# A nanobody against the tautomerase family protein of Parvibium lacunae

Target sequence: MMMALVRVDFHESRPPDFQEKIGEIITQVMREVLKVPDAENYVIAEAHSHTAVCHQPGVLDDAQRAQIVFIQITLNQGRTTDLKQAFYAELKQRMQEQLGVSTSAIYINLVEVDRANWAFA

Starting nanobody, numbered sequentially along its chain: QVQLQESGGGLVQAGGSLRLSCAASGSISDSDIVGWYRQAPGKQREFVAISGNRLRYEAGSVKGRFTISRDNAKNTVYLQMNSLEPEDTAVYYCNVDINEKEYWGQGTQVTVSA

Predicted starting complex, target first:
């Protein structure tokens, strides 16, 4: 079982179809690079108001807050560092090319877990 | 339905070179992901090289020595392997993802003698 859970969080100023498009891109790259089947990949993409991104004053200005895209992926452990680096680079490149997202605004976190940490019906 | 046919494997002395080829029975476009993986005896299959949308990725153990390329007009993926080491001994598999469906070749044996 190659289960994955994905959270994508971004600013509400993104275009109306952004959440569908980014979900499709993430799922595709996870399948192609990380070998996570579509049927085992669950993505929640959510737009947030400006004030939802809480940060120290002077660290992010309003334009930077509007541009940030957070991507957190929980998946099983066992992938090499080199493969993870390939995944980050490919995903960022496609988001820039297909969605116009600056790669410096993309934050990706992989949370690797043991297979025993999942419970399904 | 796409079929993949690998060739170019064999026995080679350390320091030598080999070029693996993978001919696909269907069309490969620039947006399709192609790659090479390998499996040594008693080990898990591991990533060797991937040609992404715009960029190429190589495992650290082969960086600078192996180069993935493709000729989409011939529906063929290549792996140029230089400066081969005994640790490169494995079955090498071609992998493509076309129209959201993943295809694997049968594998070709590469054996590097000391």

All structures and binding outcomes here are predicted by computation, not measured.

## CDR1 and CDR3 at target Arg31 and Glu32

The first mutant combines I33T, E100K and K101E. Binder Ile33 rests against target Glu32, binder Glu100 lies on target Arg31 near the like-charged Asp38, and binder Lys101 has no stable partner.

Predicted affinity is higher, and this mutant becomes the reference, the design to which later swaps are added and compared. Thr33 hydrogen-bonds to target Glu32 and Arg94, Lys100 keeps the Arg31 contact, and Glu101 stays free. Better polar pairing and less repulsion from Asp38 may both contribute.

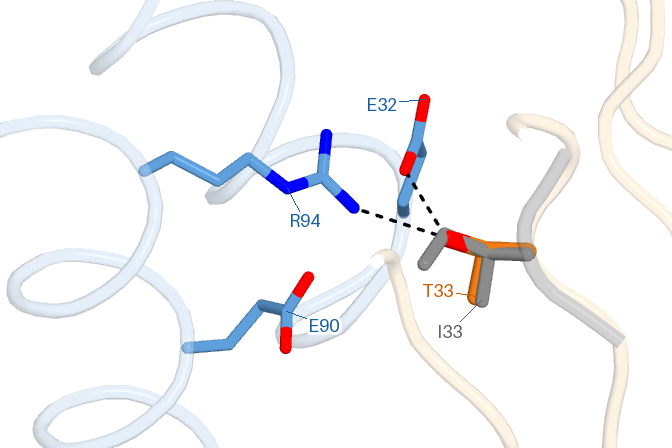
The I33T swap near target Glu32, Glu90 and Arg94, with the old side chain gray, the new one orange and the target residues blue. These views use one predicted model apiece and draw its polar contacts as dashes; the text goes by what most predictions agree on, which may be fewer bonds.

## CDR2 along target Glu90 to Glu97

G52T and N53R alter neighbours in CDR2. Gly52 only grazes target Glu90, while Asn53 hydrogen-bonds to target Glu97, makes a backbone hydrogen bond with Glu90 and touches Arg94.

The pair is predicted to be neutral, so the reference stands. Thr52 hydrogen-bonds to Glu90, but Arg53 finds no lasting contact.

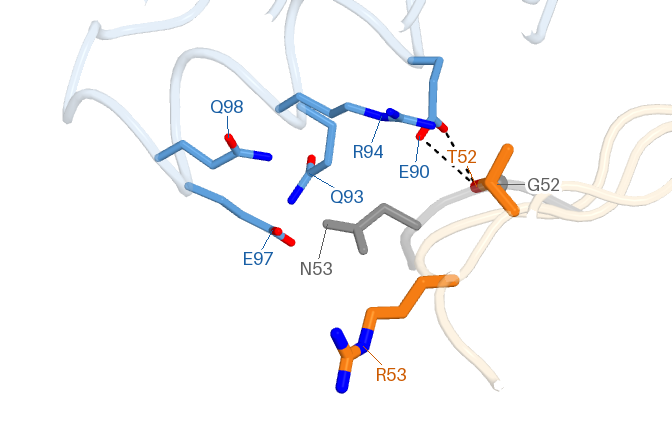
N53R and G52T beside target Glu90, Gln93, Arg94 and Glu97.

G52T is then tried alone, replacing the glycine that skims target Glu90.

It ranks level with the reference and is not kept. Thr52 again bonds to Glu90, but binder Asn53 loses its bond there, and both it and binder Thr33 let go of target Arg94. The gain and losses probably cancel.

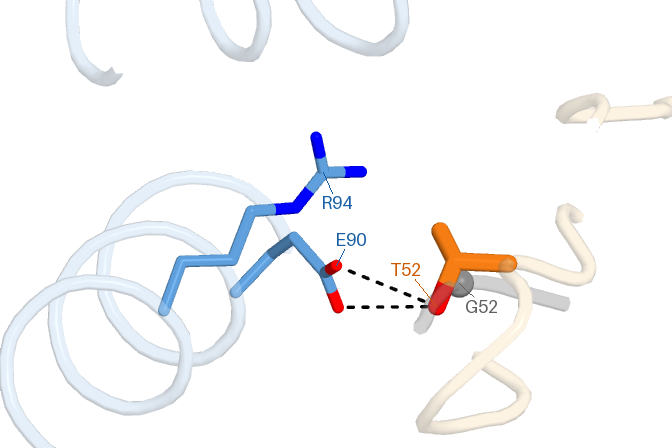
G52T with target Glu90 and Arg94.

Another mutant pairs G52T with D32N in CDR1, where Asp32 makes no consistent contact with the target.

The predicted effect is positive, and both swaps enter the reference. Contacts change much as with G52T alone, and Asn32 remains unengaged. The comparison points to D32N, at least alongside Thr52, although the contacts do not explain why. Shedding a negative charge may help against a site rich in acidic residues.

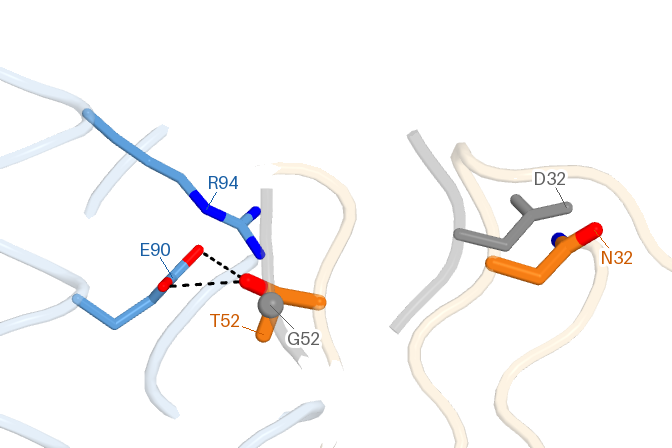
G52T and D32N, shown with target Glu90 and Arg94.

## CDR2 and CDR3 across the site

R54L and D97I replace two charges with hydrophobic side chains. Arg54 forms a salt bridge with target Glu97 and lies along Gln93 and the like-charged Arg94. Binder Asp97 forms a salt bridge with target Arg31 while sitting against Glu32.

This mutant ranks lower and is dropped. Both new residues still touch the target, but their salt bridges are gone, as is the one from binder Glu102 to target Lys35. These charge pairs seem to outweigh the nearby repulsions.

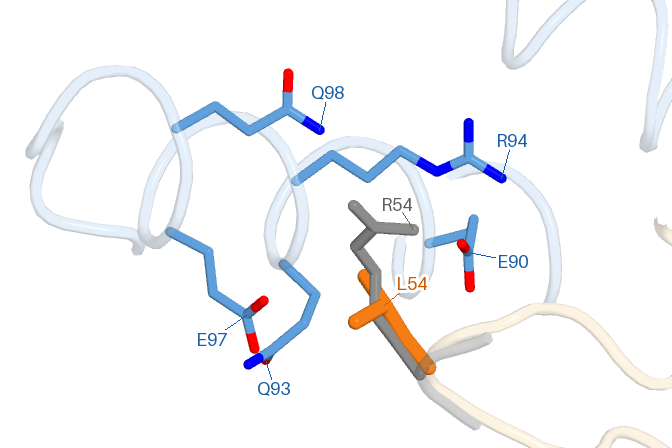
R54L among target Gln93, Arg94 and Glu97.

T52S and K100S put serine in place of Thr52, which hydrogen-bonds to target Glu90, and Lys100, which leans on target Arg31.

Predicted affinity is much lower, and neither swap is kept. Ser52 hardly reaches Glu90, while Ser100 gains a hydrogen bond to Arg31. Threonine's methyl group may help position its hydroxyl, and lysine's long chain may supply useful packing, so either loss could be responsible.

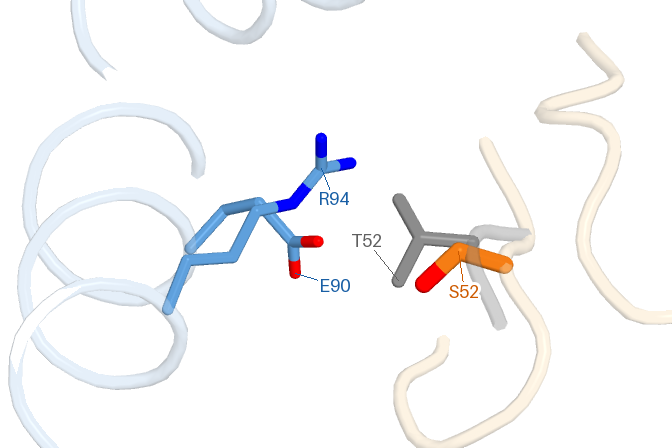
T52S next to target Glu90 and Arg94.

The next mutant carries I50W and K100S. Ile50 lightly brushes target Val33 and Leu83, and binder Lys100 lies against target Arg31.

It is far inferior by the score and is set aside. No reliable binding arrangement emerges, so new contacts cannot be read. Tryptophan may be too bulky here, but K100S also appears in the preceding mutant and could account for both results.

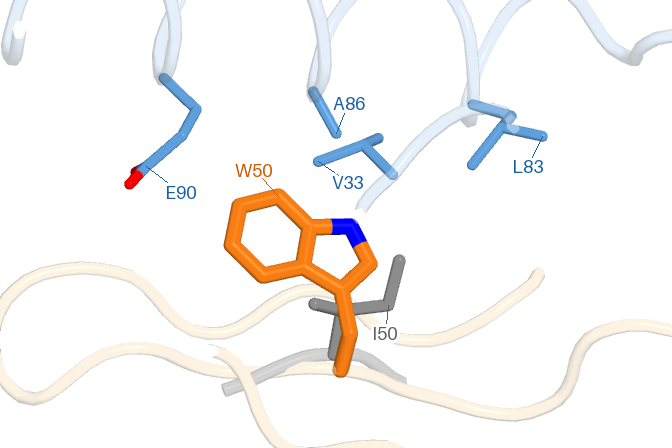
I50W with target Val33, Leu83, Ala86 and Glu90.

Y57N, N95D and D97H come together. Tyr57 covers target Ala86, Ala89 and Glu90, hydrogen-bonding to that glutamate's backbone and side chain. Binder Asn95 hydrogen-bonds to target Lys35, and binder Asp97 pairs with target Arg31.

The combination is predicted to be strongly deleterious and is discarded. Its placement on the target is uncertain. Removing an aromatic ring and a salt bridge at once plausibly weakens both ends of the interface, with no single swap to blame.

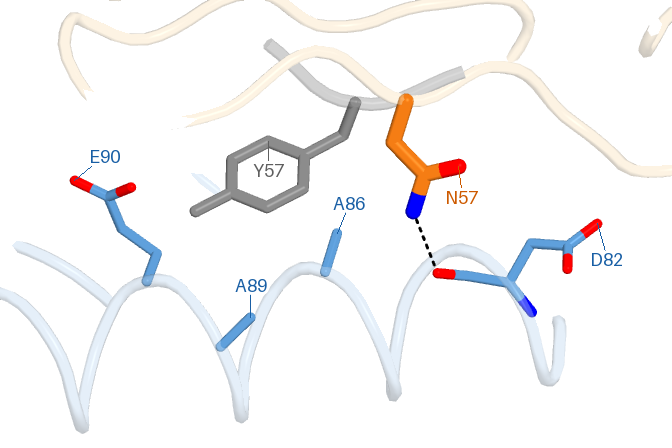
Y57N near target Ala86, Ala89 and Glu90.

## CDR2 around binder Tyr57

E58Y changes Glu58, a CDR2 residue with no persistent target contact.

This mutant ranks higher and becomes the reference. Tyr58 makes no persistent contact either, and binder Arg54 loses some packing with target Glu97 while keeping the salt bridge. The contacts leave the gain unexplained, though this swap, like D32N, removes a negative charge.

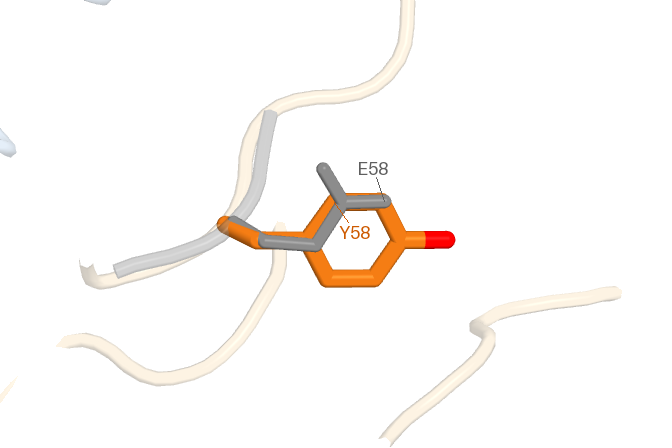
E58Y, with no target residue near enough to be drawn.

Y57F and E102D each trim a side chain. Tyr57 lies over target Ala86 and Ala89 and bonds to Glu90. Binder Glu102 touches target Arg31 and forms a salt bridge with Lys35.

Predicted affinity is essentially unchanged, and so the reference stays. Phe57 covers the same surface without the hydrogen bonds, and Asp102 keeps the bridge to Lys35. This suggests that the ring matters more than the hydroxyl at position 57, and charge more than length at 102.

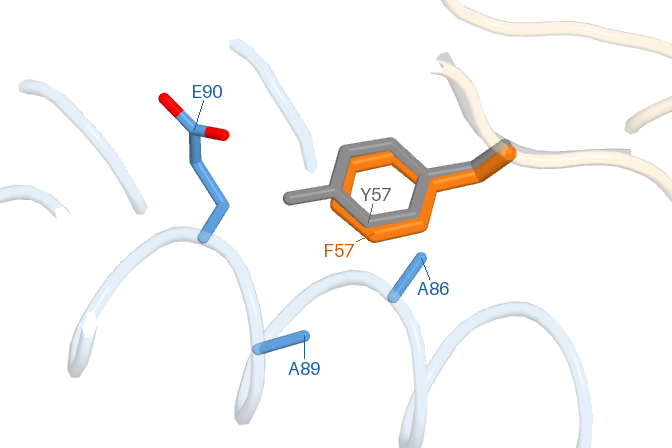
Y57F alongside target Ala86, Ala89 and Glu90.

R54H and Y57L replace the arginine that touches target Gln93 and pairs with Glu97, and the tyrosine that spans target Ala86, Ala89 and Glu90.

The predicted effect is negative, and the mutant is not retained. His54 hydrogen-bonds to Glu90 and Glu97 and packs broadly along their helix, while Leu57 reaches only Ala86. The added contacts apparently fail to make up for the lost ring, the lost salt bridge, or both.

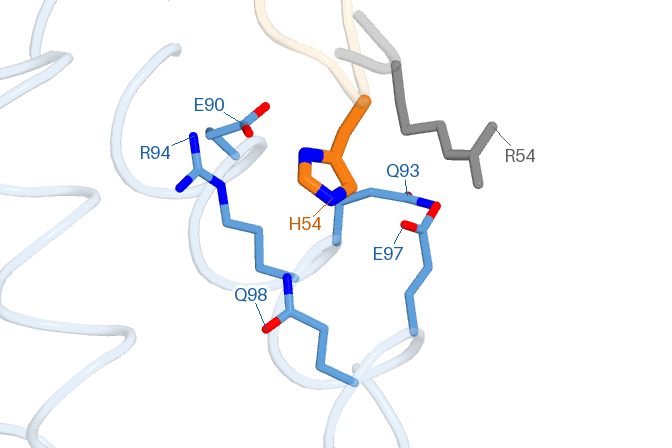
R54H beside target Glu90, Gln93, Arg94 and Glu97.

## The target's Arg31 to Lys35 stretch and Glu90 helix

I50V shortens Ile50, which in the current reference sits against target Val33.

Predicted affinity is lower, so isoleucine stays. Val50 has no stable target contact, and binder Arg54 shifts its packing from target Gln93 to Glu97. Isoleucine's extra carbon likely provides the reach needed for a small hydrophobic contact.

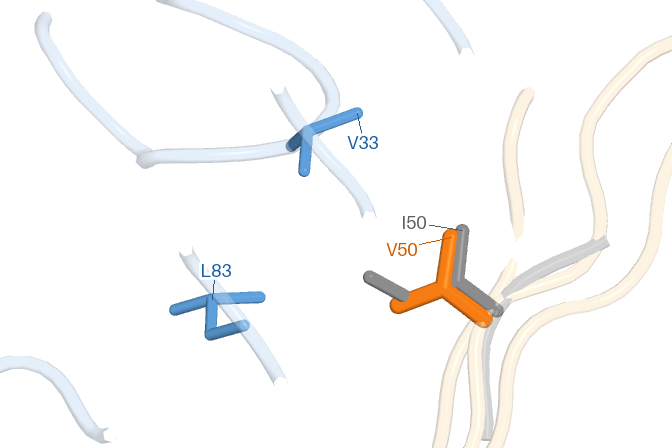
I50V with target Val33 and Leu83.

T33L, L55I and E102T involve all three CDRs. Thr33 hydrogen-bonds to target Glu32, Leu55 touches target Gln93, and Glu102 meets target Arg31 while pairing with Lys35.

The mutant ranks far lower and is dropped. The new side chains still touch Glu32, Gln93 and Lys35 respectively, but without the hydrogen bond or salt bridge. Binder Thr52 and Asn95 also lose their bonds to target Glu90 and Lys35. Packing alone seems a poor substitute for this polar network.

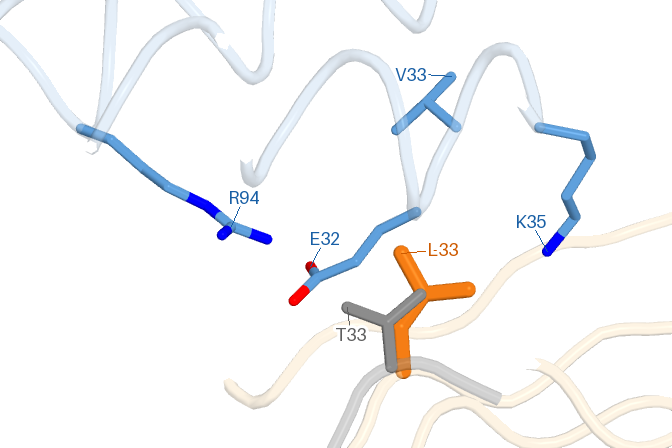
T33L near target Glu32, Val33, Lys35 and Arg94.

R54A and Y57D return to Arg54, the partner of target Gln93 and Glu97, and Tyr57, which rests on target Ala86, Ala89 and Glu90.

The predicted effect is strongly negative, leaving the reference in place. The complex cannot be modelled with confidence. Alanine cannot form the salt bridge, and aspartate would bring a negative charge close to Glu90 in place of the ring, so both swaps may cost something.

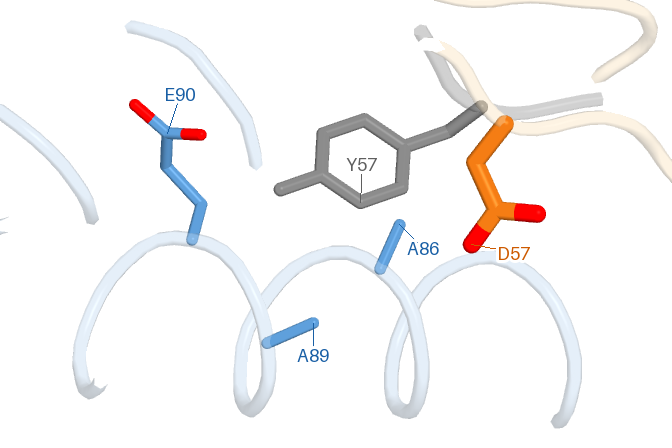
Y57D with target Ala86, Ala89 and Glu90.

I50G and D97E act on Ile50, which contacts target Val33, and Asp97, which pairs with target Arg31 next to Glu32.

By the score this mutant is far inferior, and it is not carried forward. It has no dependable docked structure. Losing the isoleucine side chain fits the I50V result, but the longer glutamate could also sit poorly between Arg31 and Glu32.

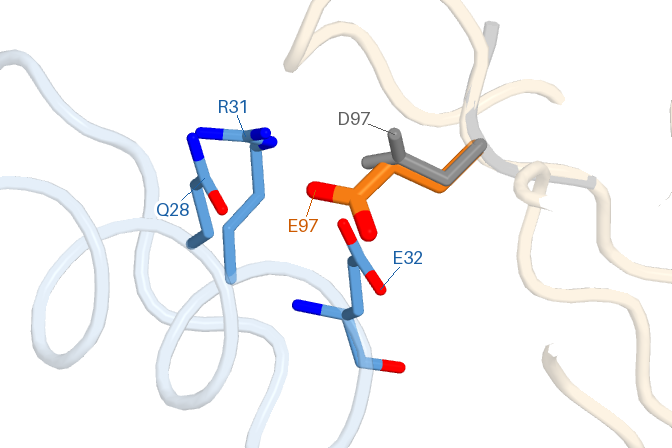
D97E, laid onto the earlier design's pose, with target Gln28, Arg31 and Glu32.

Y57R and E101D change the tyrosine lying across target Ala86, Ala89 and Glu90, and a CDR3 glutamate with no regular partner.

The pair is predicted to be strongly deleterious and is rejected. Arg57 touches only Ala86, and Asp101 remains free. Binder Arg54 gains a salt bridge to Glu90 but approaches target Arg94, and binder Leu55 leaves target Gln93. Loss of the ring is the likelier cause, although the swaps are not tested separately.

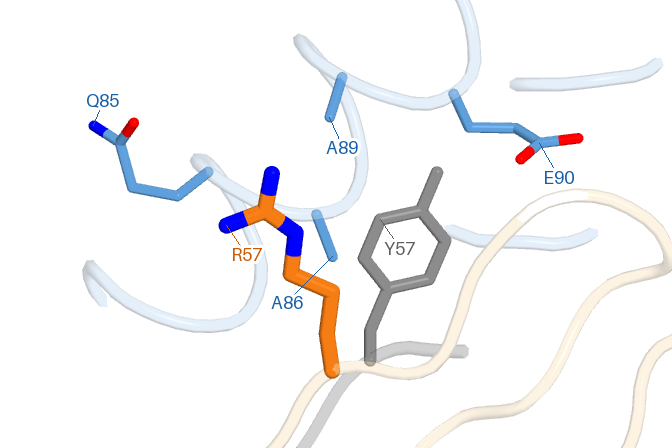
Y57R beside target Gln85, Ala86, Ala89 and Glu90.

## The whole interface

The best design carries D32N, I33T, G52T, E58Y, E100K and K101E. Its predicted affinity is much higher than the starting nanobody's, and its interface is modelled with confidence.

Final sequence: QVQLQESGGGLVQAGGSLRLSCAASGSISDSNTVGWYRQAPGKQREFVAISTNRLRYYAGSVKGRFTISRDNAKNTVYLQMNSLEPEDTAVYYCNVDINKEEYWGQGTQVTVSA

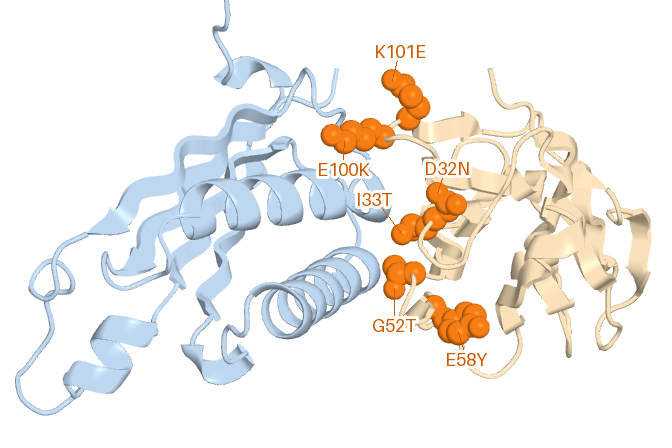
The final complex, with the target pale blue, the binder pale orange and the side chains that differ from the start as orange spheres.

Along the target's Glu90 helix, the predictions favor an aromatic ring at binder position 57, over target Ala86 and Ala89. Tyrosine and phenylalanine both appear to serve. Mutants with leucine, asparagine, aspartate or arginine there rank lower, though each carries other swaps. Binder Arg54 supplies a positive partner for target Glu97, and binder Thr52 a hydroxyl for target Glu90. The binder framework adds Phe47 against target Asp82 and Leu83, and a backbone hydrogen bond from Gly60 to Asp82.

Across target Arg31 to Lys35, the predictions favor matched polar groups: binder Asp97 for Arg31, Thr33 for Glu32, and Asn95 plus an acidic residue at 102 for Lys35. Binder Tyr37 and Trp104 also flank that lysine. Isoleucine is the best residue tried at binder position 50, where it reaches target Val33, and lysine is the safest choice at binder position 100.

The predictions disfavor trading salt bridges for plain packing, shortening binder Ile50 or giving up the ring at 57. They favor replacing the unpaired acids at binder positions 32 and 58 with the uncharged asparagine and tyrosine, for reasons the direct contacts do not reveal.